# Refining a Small Binder, One Change at a Time

The target is the IrrE N-terminal-like domain-containing protein from Xanthomonadales, and the binder is a minibinder of 63 residues. The sequences are as follows.

Target sequence: MLTLSHLAFDDVATLLARYDLRLQRVDDGEPIPGSYWGDTEAGLIGSTVYARGDTPLHSLLHEAAHLIVLPPERRAQVHTDATDSIEEEDAVCVLQCLLGDAIPGASRERIFEDMDSWGYSFRLGSARAYVEQDAESSWQWLAERGLVRLPERVLAA

Starting binder sequence: GKKKTLKELYEENPEFKELVERYLPDIDIEDYSSLEELKEEMKKRNVPPPFVRPVFKQLEKKQ

The predicted pose of the binder on its target:
């Protein structure tokens, strides 16, 4: 499991800053503000992602991706939950993997593995299979928002 | 009208039914008195938030 403590904080913060987001480190053993379960999962409040040293990168990128797909003017009202849309959650699961390629010491392939180890359950049996072989509507949803280029298999469909 | 029961929500909402069957296959939905009580069980089992969050938010609107 790749966590924030395995990475350069500034590298992760630099990725988030490209989208006008802030990364706030939370001290070891402290509750993470805006975390859904309140354990190691990253938290959301406004335009800030909260993470501890033991927060998995896949969780951090998932919450960051929620703020990335939101219009910036809607971020101010976000606390813990960014959406009630299953469609949006499915699309964010794609984006969080792709964001892994932008962080030194991480990759989308590592995010796939860590999501599977965390207990994500996708219908084709893995996060990799979901992103690479399924997820057509999620890719289209992201492309409509200018966040990704469609892979050839989705263009050909 | 009357507020829907967990069993009614379970039978009427395929995404909720699938979530429960996938992550809580050993429970009886009738043993839970509220969405909040069931959500606490998912927390105890560390069910990934992305699968729980949108489903419960939709169900809360239906009560």
């Amino acid at each position: 499991m790749l966590t924030l403590s395995h990475l350069a904080f500034d590298d992760v913060a630099t990725l988030l800053a490209r989208y006008d987001l802030r990364l706030q480190r939370v001290d070891d053993g402290e509750p993470i503000p805006g975390s859904y379960w309140g354990d190691t999962e990253a938290g959301l409040i406004g335009s800030t992602v909260y993470a501890r040293g033991d927060t998995p990168l896949h969780s951090l990128l998932h919450e960051a991706a929620h703020l990335i797909v939101l219009p910036p003017e809607r971020r101010a009202q976000v606390h813990t939950d960014a959406t009630d849309s299953i469609e949006e959650e499915d699309a964010v699961c794609v984006l969080q993997c792709l964001l892994g390629d932008a962080i030194p010491g991480a990759s989308r392939e590592r995010i796939f593995e860590d999501m599977d180890s965390w207990g994500y359950s996708f219908r084709l049996g893995s996060a990799r299979a979901y992103v690479e072989q399924d997820a057509e509507s999620s890719w289209q949803w992201l492309a409509e928002r200018g966040l990704v280029r469609l892979p050839e298999r989705v263009l050909a469909a | 009208g009357k507020k829907k029961t967990l069993k009614e929500l379970y039978e009427e909402n395929p995404e909720f039914k699938e979530l429960v069957e996938r992550y809580l296959p050993d429970i009886d939905i009738e043993d839970y008195s509220s969405l909040e009580e069931l959500k606490e069980e998912m927390k105890k089992r560390n069910v990934p938030p992305p699968f729980v969050r949108p489903v419960f938010k939709q169900l809360e609107k239906k009560q």

The binder covers a patch of the target with three kinds of surface. One part is aromatic, built from the target's Tyr36, Trp37, Trp118 and Tyr120. Another is acidic, with the target's Glu63, Asp81, Asp84 and Glu89. The third is a loop, Gly119 to Phe122, that offers its backbone for hydrogen bonds. Most of the binder's contacts come from its helices 2, 3 and 4 and from the loop before helix 4.

Structures and outcomes here are both computed: each verdict comes from a model's scoring of a predicted interface, and no experiment has confirmed any of them.

Each variant below starts from the parent sequence, meaning the best design so far. A variant that is predicted to bind better becomes the new parent; otherwise the parent stays as it is. Before reading each verdict, try to guess it from the change alone.

## 1. Positions 15 and 51

Two changes arrive together: histidine in place of Glu15, on helix 2, and glutamine in place of Phe51, on helix 4. If we introduce both, what we will see is tighter predicted binding, so both are carried forward.

In the parent, Glu15 rests against the target's Ile86, and His15 does the same. Phe51 touches the target's Tyr120 and Phe122, while Gln51 keeps only Tyr120. Elsewhere, the binder's Arg53 gains hydrogen bonds to the target's His62 and His66 but loses one to the backbone of Thr80. Those gains may help, but the pair can't be separated, so neither change earns the credit alone.

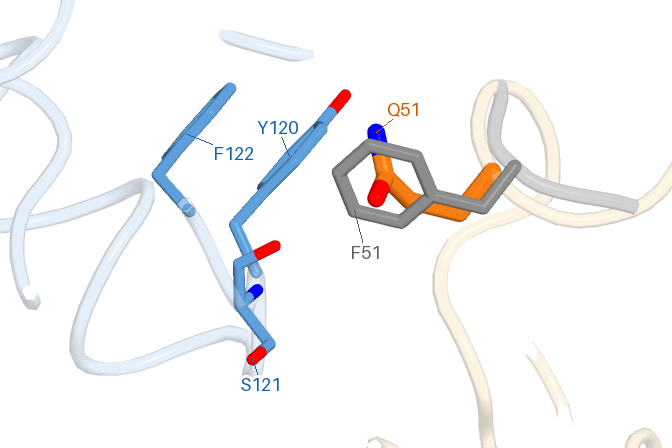
Close-up of glutamine in place of Phe51, with the target's Tyr120, Ser121 and Phe122; the old side chain is gray, the new one orange and the target's residues blue. The close-ups each come from a single predicted structure, whose polar contacts are dashed; the description keeps to bonds found in a majority of the models.

## 2. Positions 43 and 51

This variant combines arginine in place of Lys43, on helix 3, with phenylalanine in place of Gln51, which restores the starting residue there. Provided both changes are present, the binder's hold on the target is predicted to loosen. The parent stays.

Arg43 lies against the target's Trp37, just as Lys43 does. Phe51 regains its contact with the target's Phe122 alongside Tyr120. The contacts therefore look no poorer at either position, and they don't explain the result. One lesson is still useful: more aromatic contact does not guarantee a better prediction.

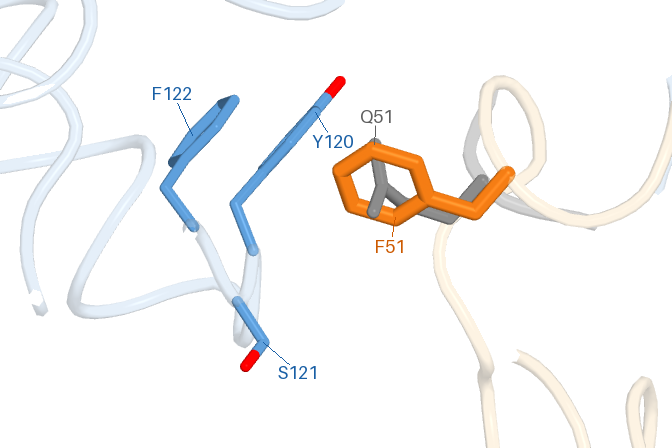
Close-up of phenylalanine in place of Gln51, with the target's Tyr120, Ser121 and Phe122.

## 3. Position 43

Here isoleucine stands in place of Lys43, and nothing else changes. The isoleucine variant of this binder is predicted to be a weaker binder than the running best, so the parent is kept.

Ile43 still packs against the target's Trp37, as the lysine does. What disappears is the positive charge, and a likely reason for the loss is that a charged side chain suits the face of an aromatic ring better here than a purely greasy one. On helix 2, the binder's Tyr23 also swaps its contacts with the target's Ser121 for a hydrogen bond to the backbone of Gly119.

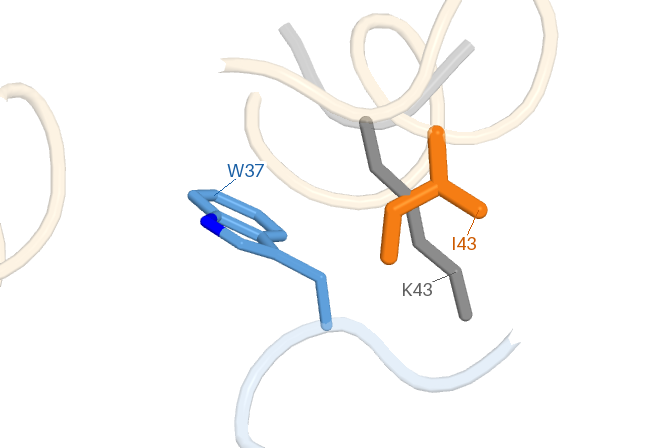
Close-up of isoleucine in place of Lys43, with the target's Trp37.

## 4. Position 54

The single change is leucine in place of Pro54, on helix 4. If the binder undergoes it, its complex with the target is predicted to form much less readily. The parent stays.

Pro54 sits against the target's Ile86 and Glu89. Leu54 keeps Ile86 but shifts toward the target's Asp84 and Ser85, losing Glu89. The neighbouring Arg53 of the binder also loses its salt bridge with Glu89 and its hydrogen bond to His62. The bulkier leucine probably disturbs this neighbourhood, and a new salt bridge between the binder's Lys57 and the target's Asp84 doesn't make up for it.

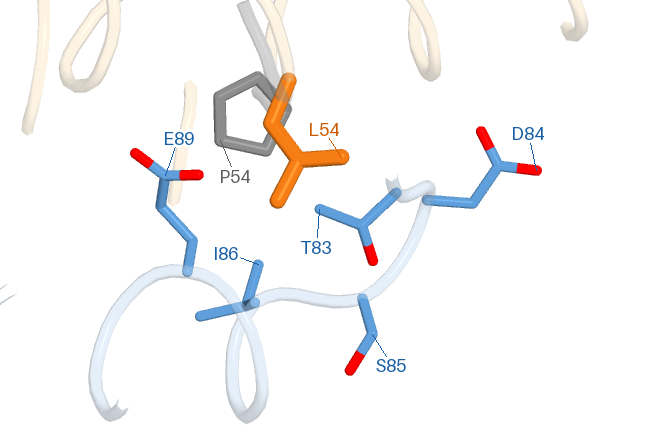
Close-up of leucine in place of Pro54, with the target's Thr83, Asp84, Ser85, Ile86 and Glu89.

## 5. Positions 39 and 57

Two changes come together: valine in place of Lys39, on helix 3, and arginine in place of Lys57, on helix 4. If we introduce both, what we will see is much looser predicted binding, and neither is carried forward.

In the parent, Lys39 hydrogen-bonds to the target's Tyr36 and lies against both Tyr36 and Trp37. Val39 reaches only Trp37. At position 57, arginine keeps the lysine's salt bridge with the target's Asp81 and its contact with Asp84. The visible loss is thus at position 39, where valine is shorter and can't form a side-chain hydrogen bond. That makes it the likelier cause, though the pairing leaves this unproven.

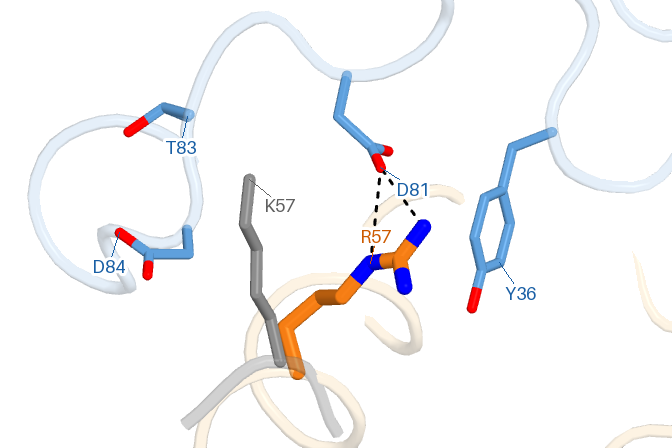
Close-up of arginine in place of Lys57, with the target's Tyr36, Asp81, Thr83 and Asp84.

## 6. Position 52

Aspartate takes the place of Val52, on helix 4. Provided this change is present, the binder's hold on the target is predicted to loosen greatly, so the parent remains.

Val52 rests against the target's Trp37. With Asp52, the model can't place the complex reliably, so there are no new contacts to read. A plausible reason is that a charged side chain is poorly suited to a spot where a small greasy one meets an aromatic ring.

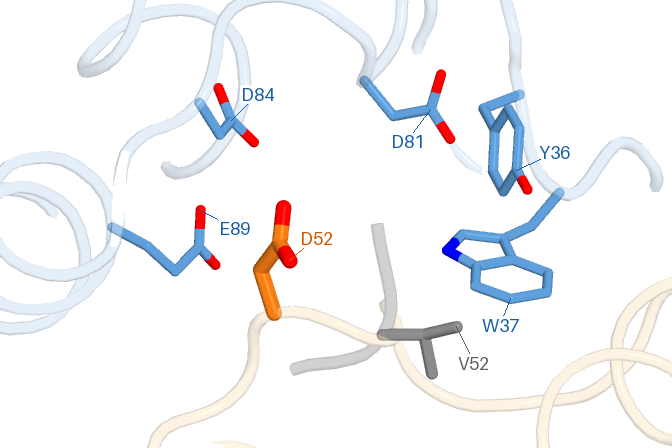
Close-up of aspartate in place of Val52, with the target's Tyr36, Trp37, Asp81, Asp84 and Glu89.

## 7. Position 53

Glutamate replaces Arg53, on helix 4, reversing the charge. The glutamate variant of this binder is predicted to be a weaker binder than the running best. The parent is unchanged.

Arg53 is among the busiest residues in the interface: it forms salt bridges with the target's Glu63 and Glu89, hydrogen-bonds to His62 and His66, and leans on Tyr36. Glu53 touches Tyr36 and Asp81 but leaves a negative charge close to Glu63 and Glu89. Repulsion between like charges, in place of attraction, is the probable reason.

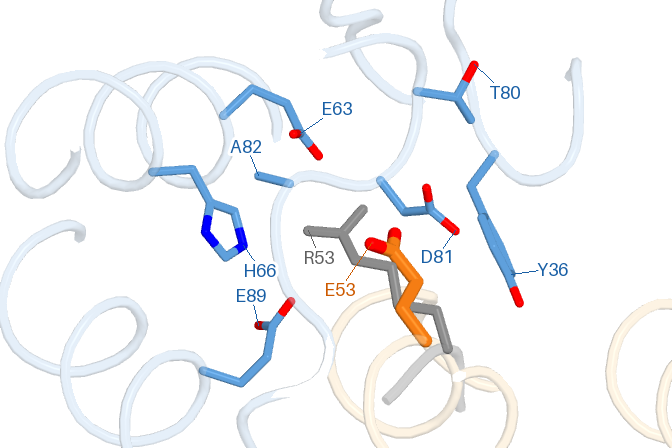
Close-up of glutamate in place of Arg53, with the target's Tyr36, Glu63, His66, Thr80, Asp81, Ala82 and Glu89.

## 8. Position 54 again

This time arginine stands in place of Pro54. If the binder undergoes this change, its complex with the target is predicted to form less readily, and the parent stays.

Arg54 keeps the proline's contacts with the target's Ile86 and Glu89, and adds a salt bridge with Asp90. Even so, the binder's Pro50 loses its contact with the target's Tyr120, and Arg53 loses its hydrogen bond to His66. Perhaps the larger side chain costs more nearby than its new salt bridge returns.

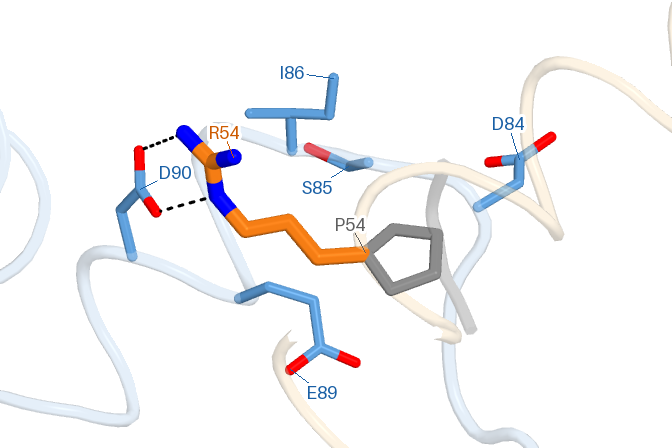
Close-up of arginine in place of Pro54, with the target's Asp84, Ser85, Ile86, Glu89 and Asp90.

## 9. Position 49

The change is lysine in place of Pro49, on helix 4. If we introduce it, what we will see is much looser predicted binding. It is not carried forward.

Pro49 nestles against the target's Tyr36, Trp37 and Glu41. With Lys49, the predicted complex has no dependable arrangement, so its contacts can't be compared. Lysine is long and charged where proline is compact and nonpolar, and that difference is the likeliest reason.

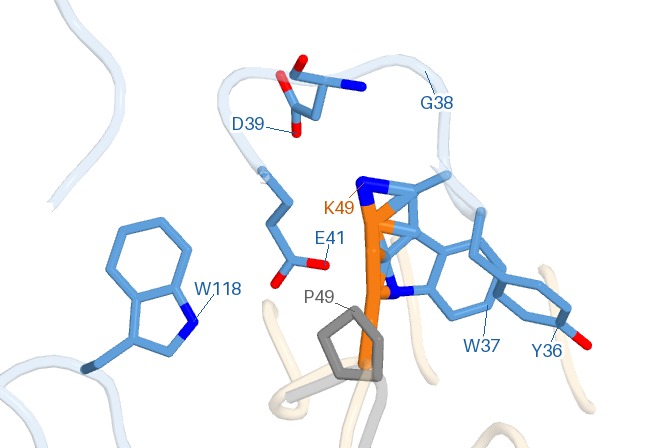
Close-up of lysine in place of Pro49, with the target's Tyr36, Trp37, Gly38, Asp39, Glu41 and Trp118.

## 10. Position 23

Glutamine takes the place of Tyr23, on helix 2. Provided this change is present, the binder's hold on the target is predicted to tighten, and the variant becomes the new parent.

Tyr23 packs against the target's Ser121 and hydrogen-bonds to its backbone. Gln23 instead hydrogen-bonds to the backbone of Gly119. Nearby, the binder's Gln51 gains a hydrogen bond to the backbone of Ser121, and Arg22 gains a contact with Arg123. A smaller polar side chain seems to suit this loop, perhaps because it leaves room for these neighbours.

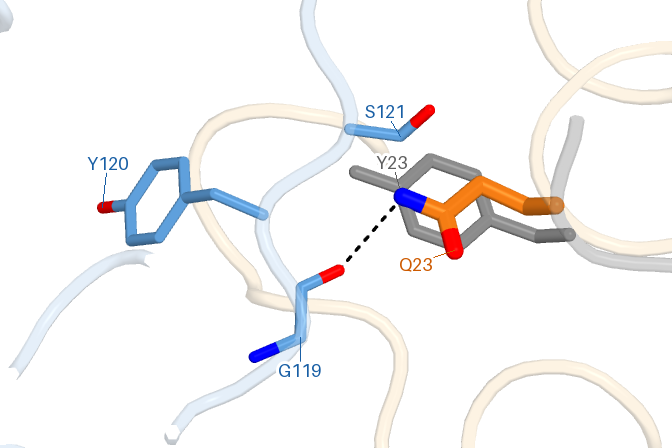
Close-up of glutamine in place of Tyr23, with the target's Gly119, Tyr120 and Ser121.

## 11. Position 23 again

Now asparagine stands in place of Gln23. The asparagine variant of this binder is predicted to be a much weaker binder than the running best, so glutamine stays.

The two side chains carry the same amide group, but asparagine is shorter. Gln23 hydrogen-bonds to the backbone of the target's Gly119, whereas Asn23 makes no lasting contact with the target. Insufficient reach is the natural inference.

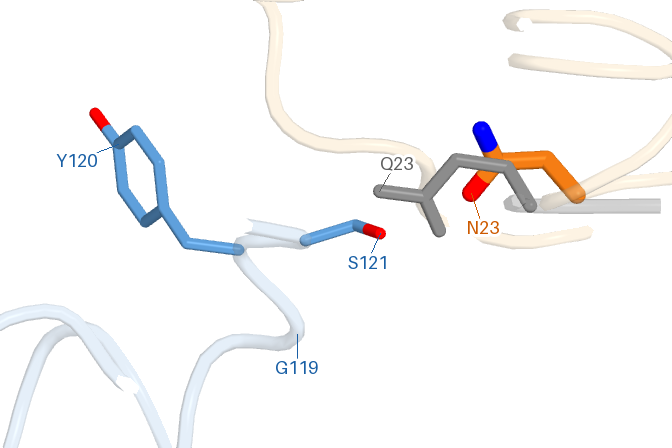
Close-up of asparagine in place of Gln23, with the target's Gly119, Tyr120 and Ser121.

## 12. Positions 43 and 61

Tryptophan in place of Lys43 is paired with valine in place of Lys61, near the end of helix 4. If the binder undergoes both changes, its complex with the target is predicted to form much less readily. The parent stays.

Trp43 still packs on the target's Trp37 and adds a hydrogen bond to its backbone. Val61, however, loses the lysine's salt bridge with the target's Asp84 and touches nothing steadily. The lost charge pairing may weigh heavily, but the two changes can't be told apart.

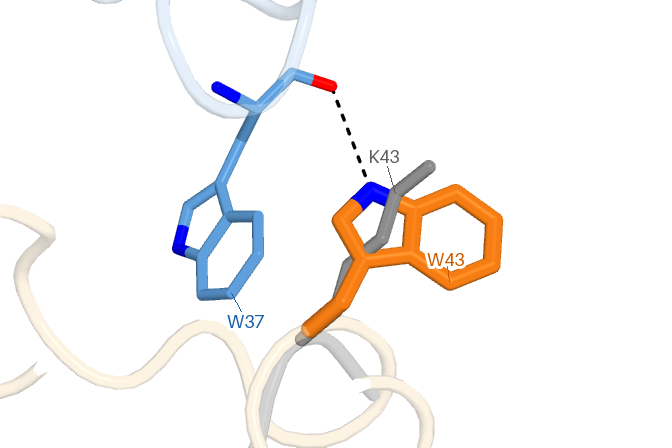
Close-up of tryptophan in place of Lys43, with the target's Trp37.

## 13. Positions 46 and 53

This variant joins tryptophan in place of Asn46, in the loop before helix 4, with histidine in place of Arg53. If we introduce both, what we will see is much looser predicted binding, and the parent is kept.

Asn46 has only marginal contact with the target's Asp39 and Trp118. Arg53 has far more to lose, including its salt bridges with Glu63 and Glu89. The model finds no trustworthy pose for the variant, so neither new residue's contacts can be read. Histidine is shorter and less strongly charged than arginine, which may matter, but the bulky Trp46 could equally be responsible.

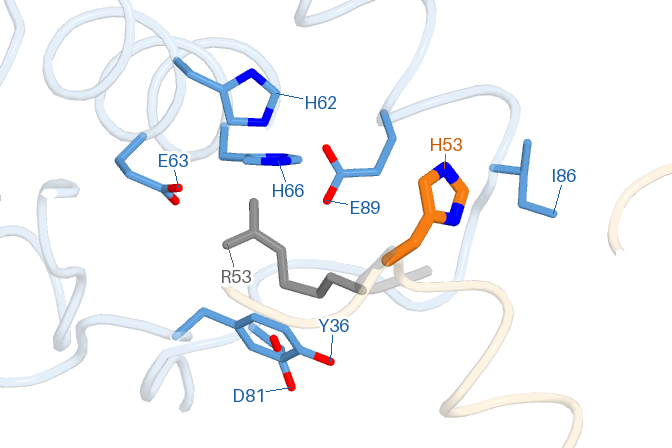
Close-up of histidine in place of Arg53, laid onto the earlier design's pose, with the target's Tyr36, His62, Glu63, His66, Asp81, Ile86 and Glu89.

## 14. Position 49 again

Alanine takes the place of Pro49. The alanine variant of this binder is predicted to be a stronger binder than the running best, and it becomes the new parent.

Ala49 keeps the proline's contacts with the target's Tyr36 and Trp37. Its packing against Glu41 gives way to a hydrogen bond from the binder's own backbone to that residue. Alanine is small and nonpolar, as this spot seems to favor, and the added hydrogen bond is a likely reason for the gain.

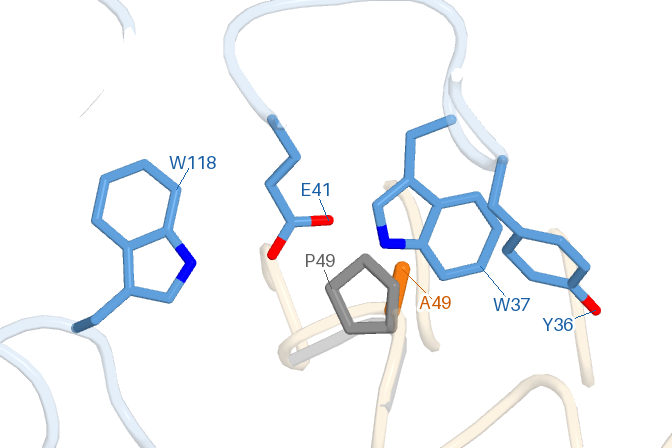
Close-up of alanine in place of Pro49, with the target's Tyr36, Trp37, Glu41 and Trp118.

## 15. Positions 15 and 42

Leucine in place of His15 is combined with isoleucine in place of Met42, on helix 3. Provided both changes are present, the binder's hold on the target is predicted to loosen. The parent stays.

Leu15 still meets the target's Ile86, and Ile42 still meets Trp37, as the residues before them do. The contacts offer no explanation, and the pairing hides which change matters.

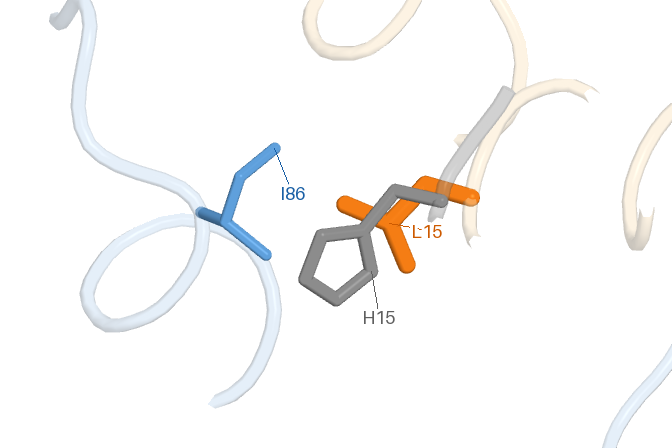
Close-up of leucine in place of His15, with the target's Ile86.

## 16. Position 51 again

Proline stands in place of Gln51. If the binder undergoes this change, its complex with the target is predicted to form much less readily, so it is not carried forward.

Gln51 packs on the target's Tyr120 and hydrogen-bonds to the backbone of Ser121. The model gives no reliable pose with Pro51. Proline's side chain cannot form that hydrogen bond, which probably contributes.

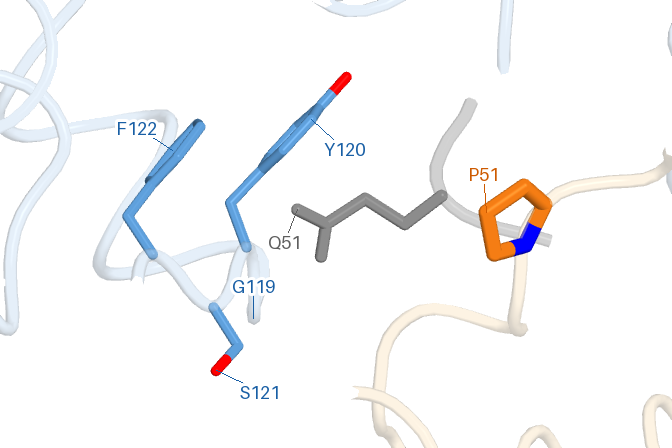
Close-up of proline in place of Gln51, laid onto the earlier design's pose, with the target's Gly119, Tyr120, Ser121 and Phe122.

## The best design

The best design is the parent left standing after the last variant. It carries His15, Gln23, Ala49 and Gln51, and its predicted binding is far stronger than that of the starting design.

Final binder sequence: GKKKTLKELYEENPHFKELVERQLPDIDIEDYSSLEELKEEMKKRNVPAPQVRPVFKQLEKKQ

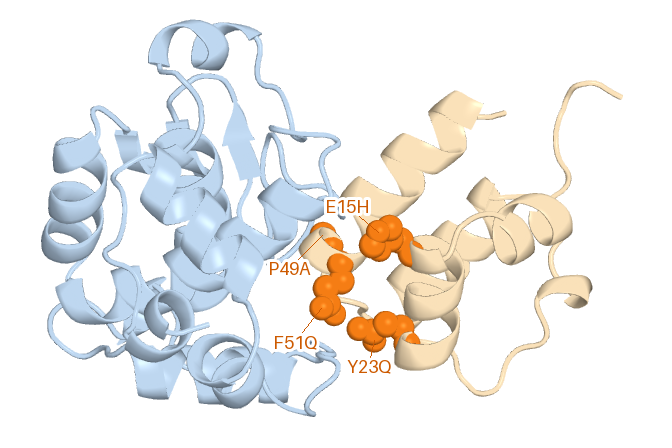
The whole final complex, with the target in pale blue, the binder in pale orange and the side chains that differ from the start shown as orange spheres.

## What this target wants from a binder

The predictions favor a positive charge facing the target's acidic patch. Arg53 is the centrepiece, joining Glu63 and Glu89 while also reaching His62 and His66; a negative charge there is best avoided. Lys61 pairs with Asp84 and is worth keeping, though its only replacement came alongside another change.

Against the aromatic Tyr36 and Trp37, the predictions favor small, nonpolar side chains at positions 49 and 52, with alanine the best found at 49. Charge is to be avoided at both. On helix 3, lysine remains the best choice found at positions 39 and 43, although only isoleucine at 43 was tested by itself.

Along the loop from Gly119 to Ser121, polar side chains with enough reach do well. Glutamine at 23 outranks both tyrosine and the shorter asparagine. Glutamine at 51 also looks suitable: proline fares badly there, while the comparisons with phenylalanine always involved a second change.

Beside Ile86 and Glu89, compact Pro54 is favored over leucine and arginine. Histidine at 15 belongs to the best design, but its own contribution is unresolved. The broader lesson is to judge a change by its whole neighbourhood, since a new contact can come with losses next door.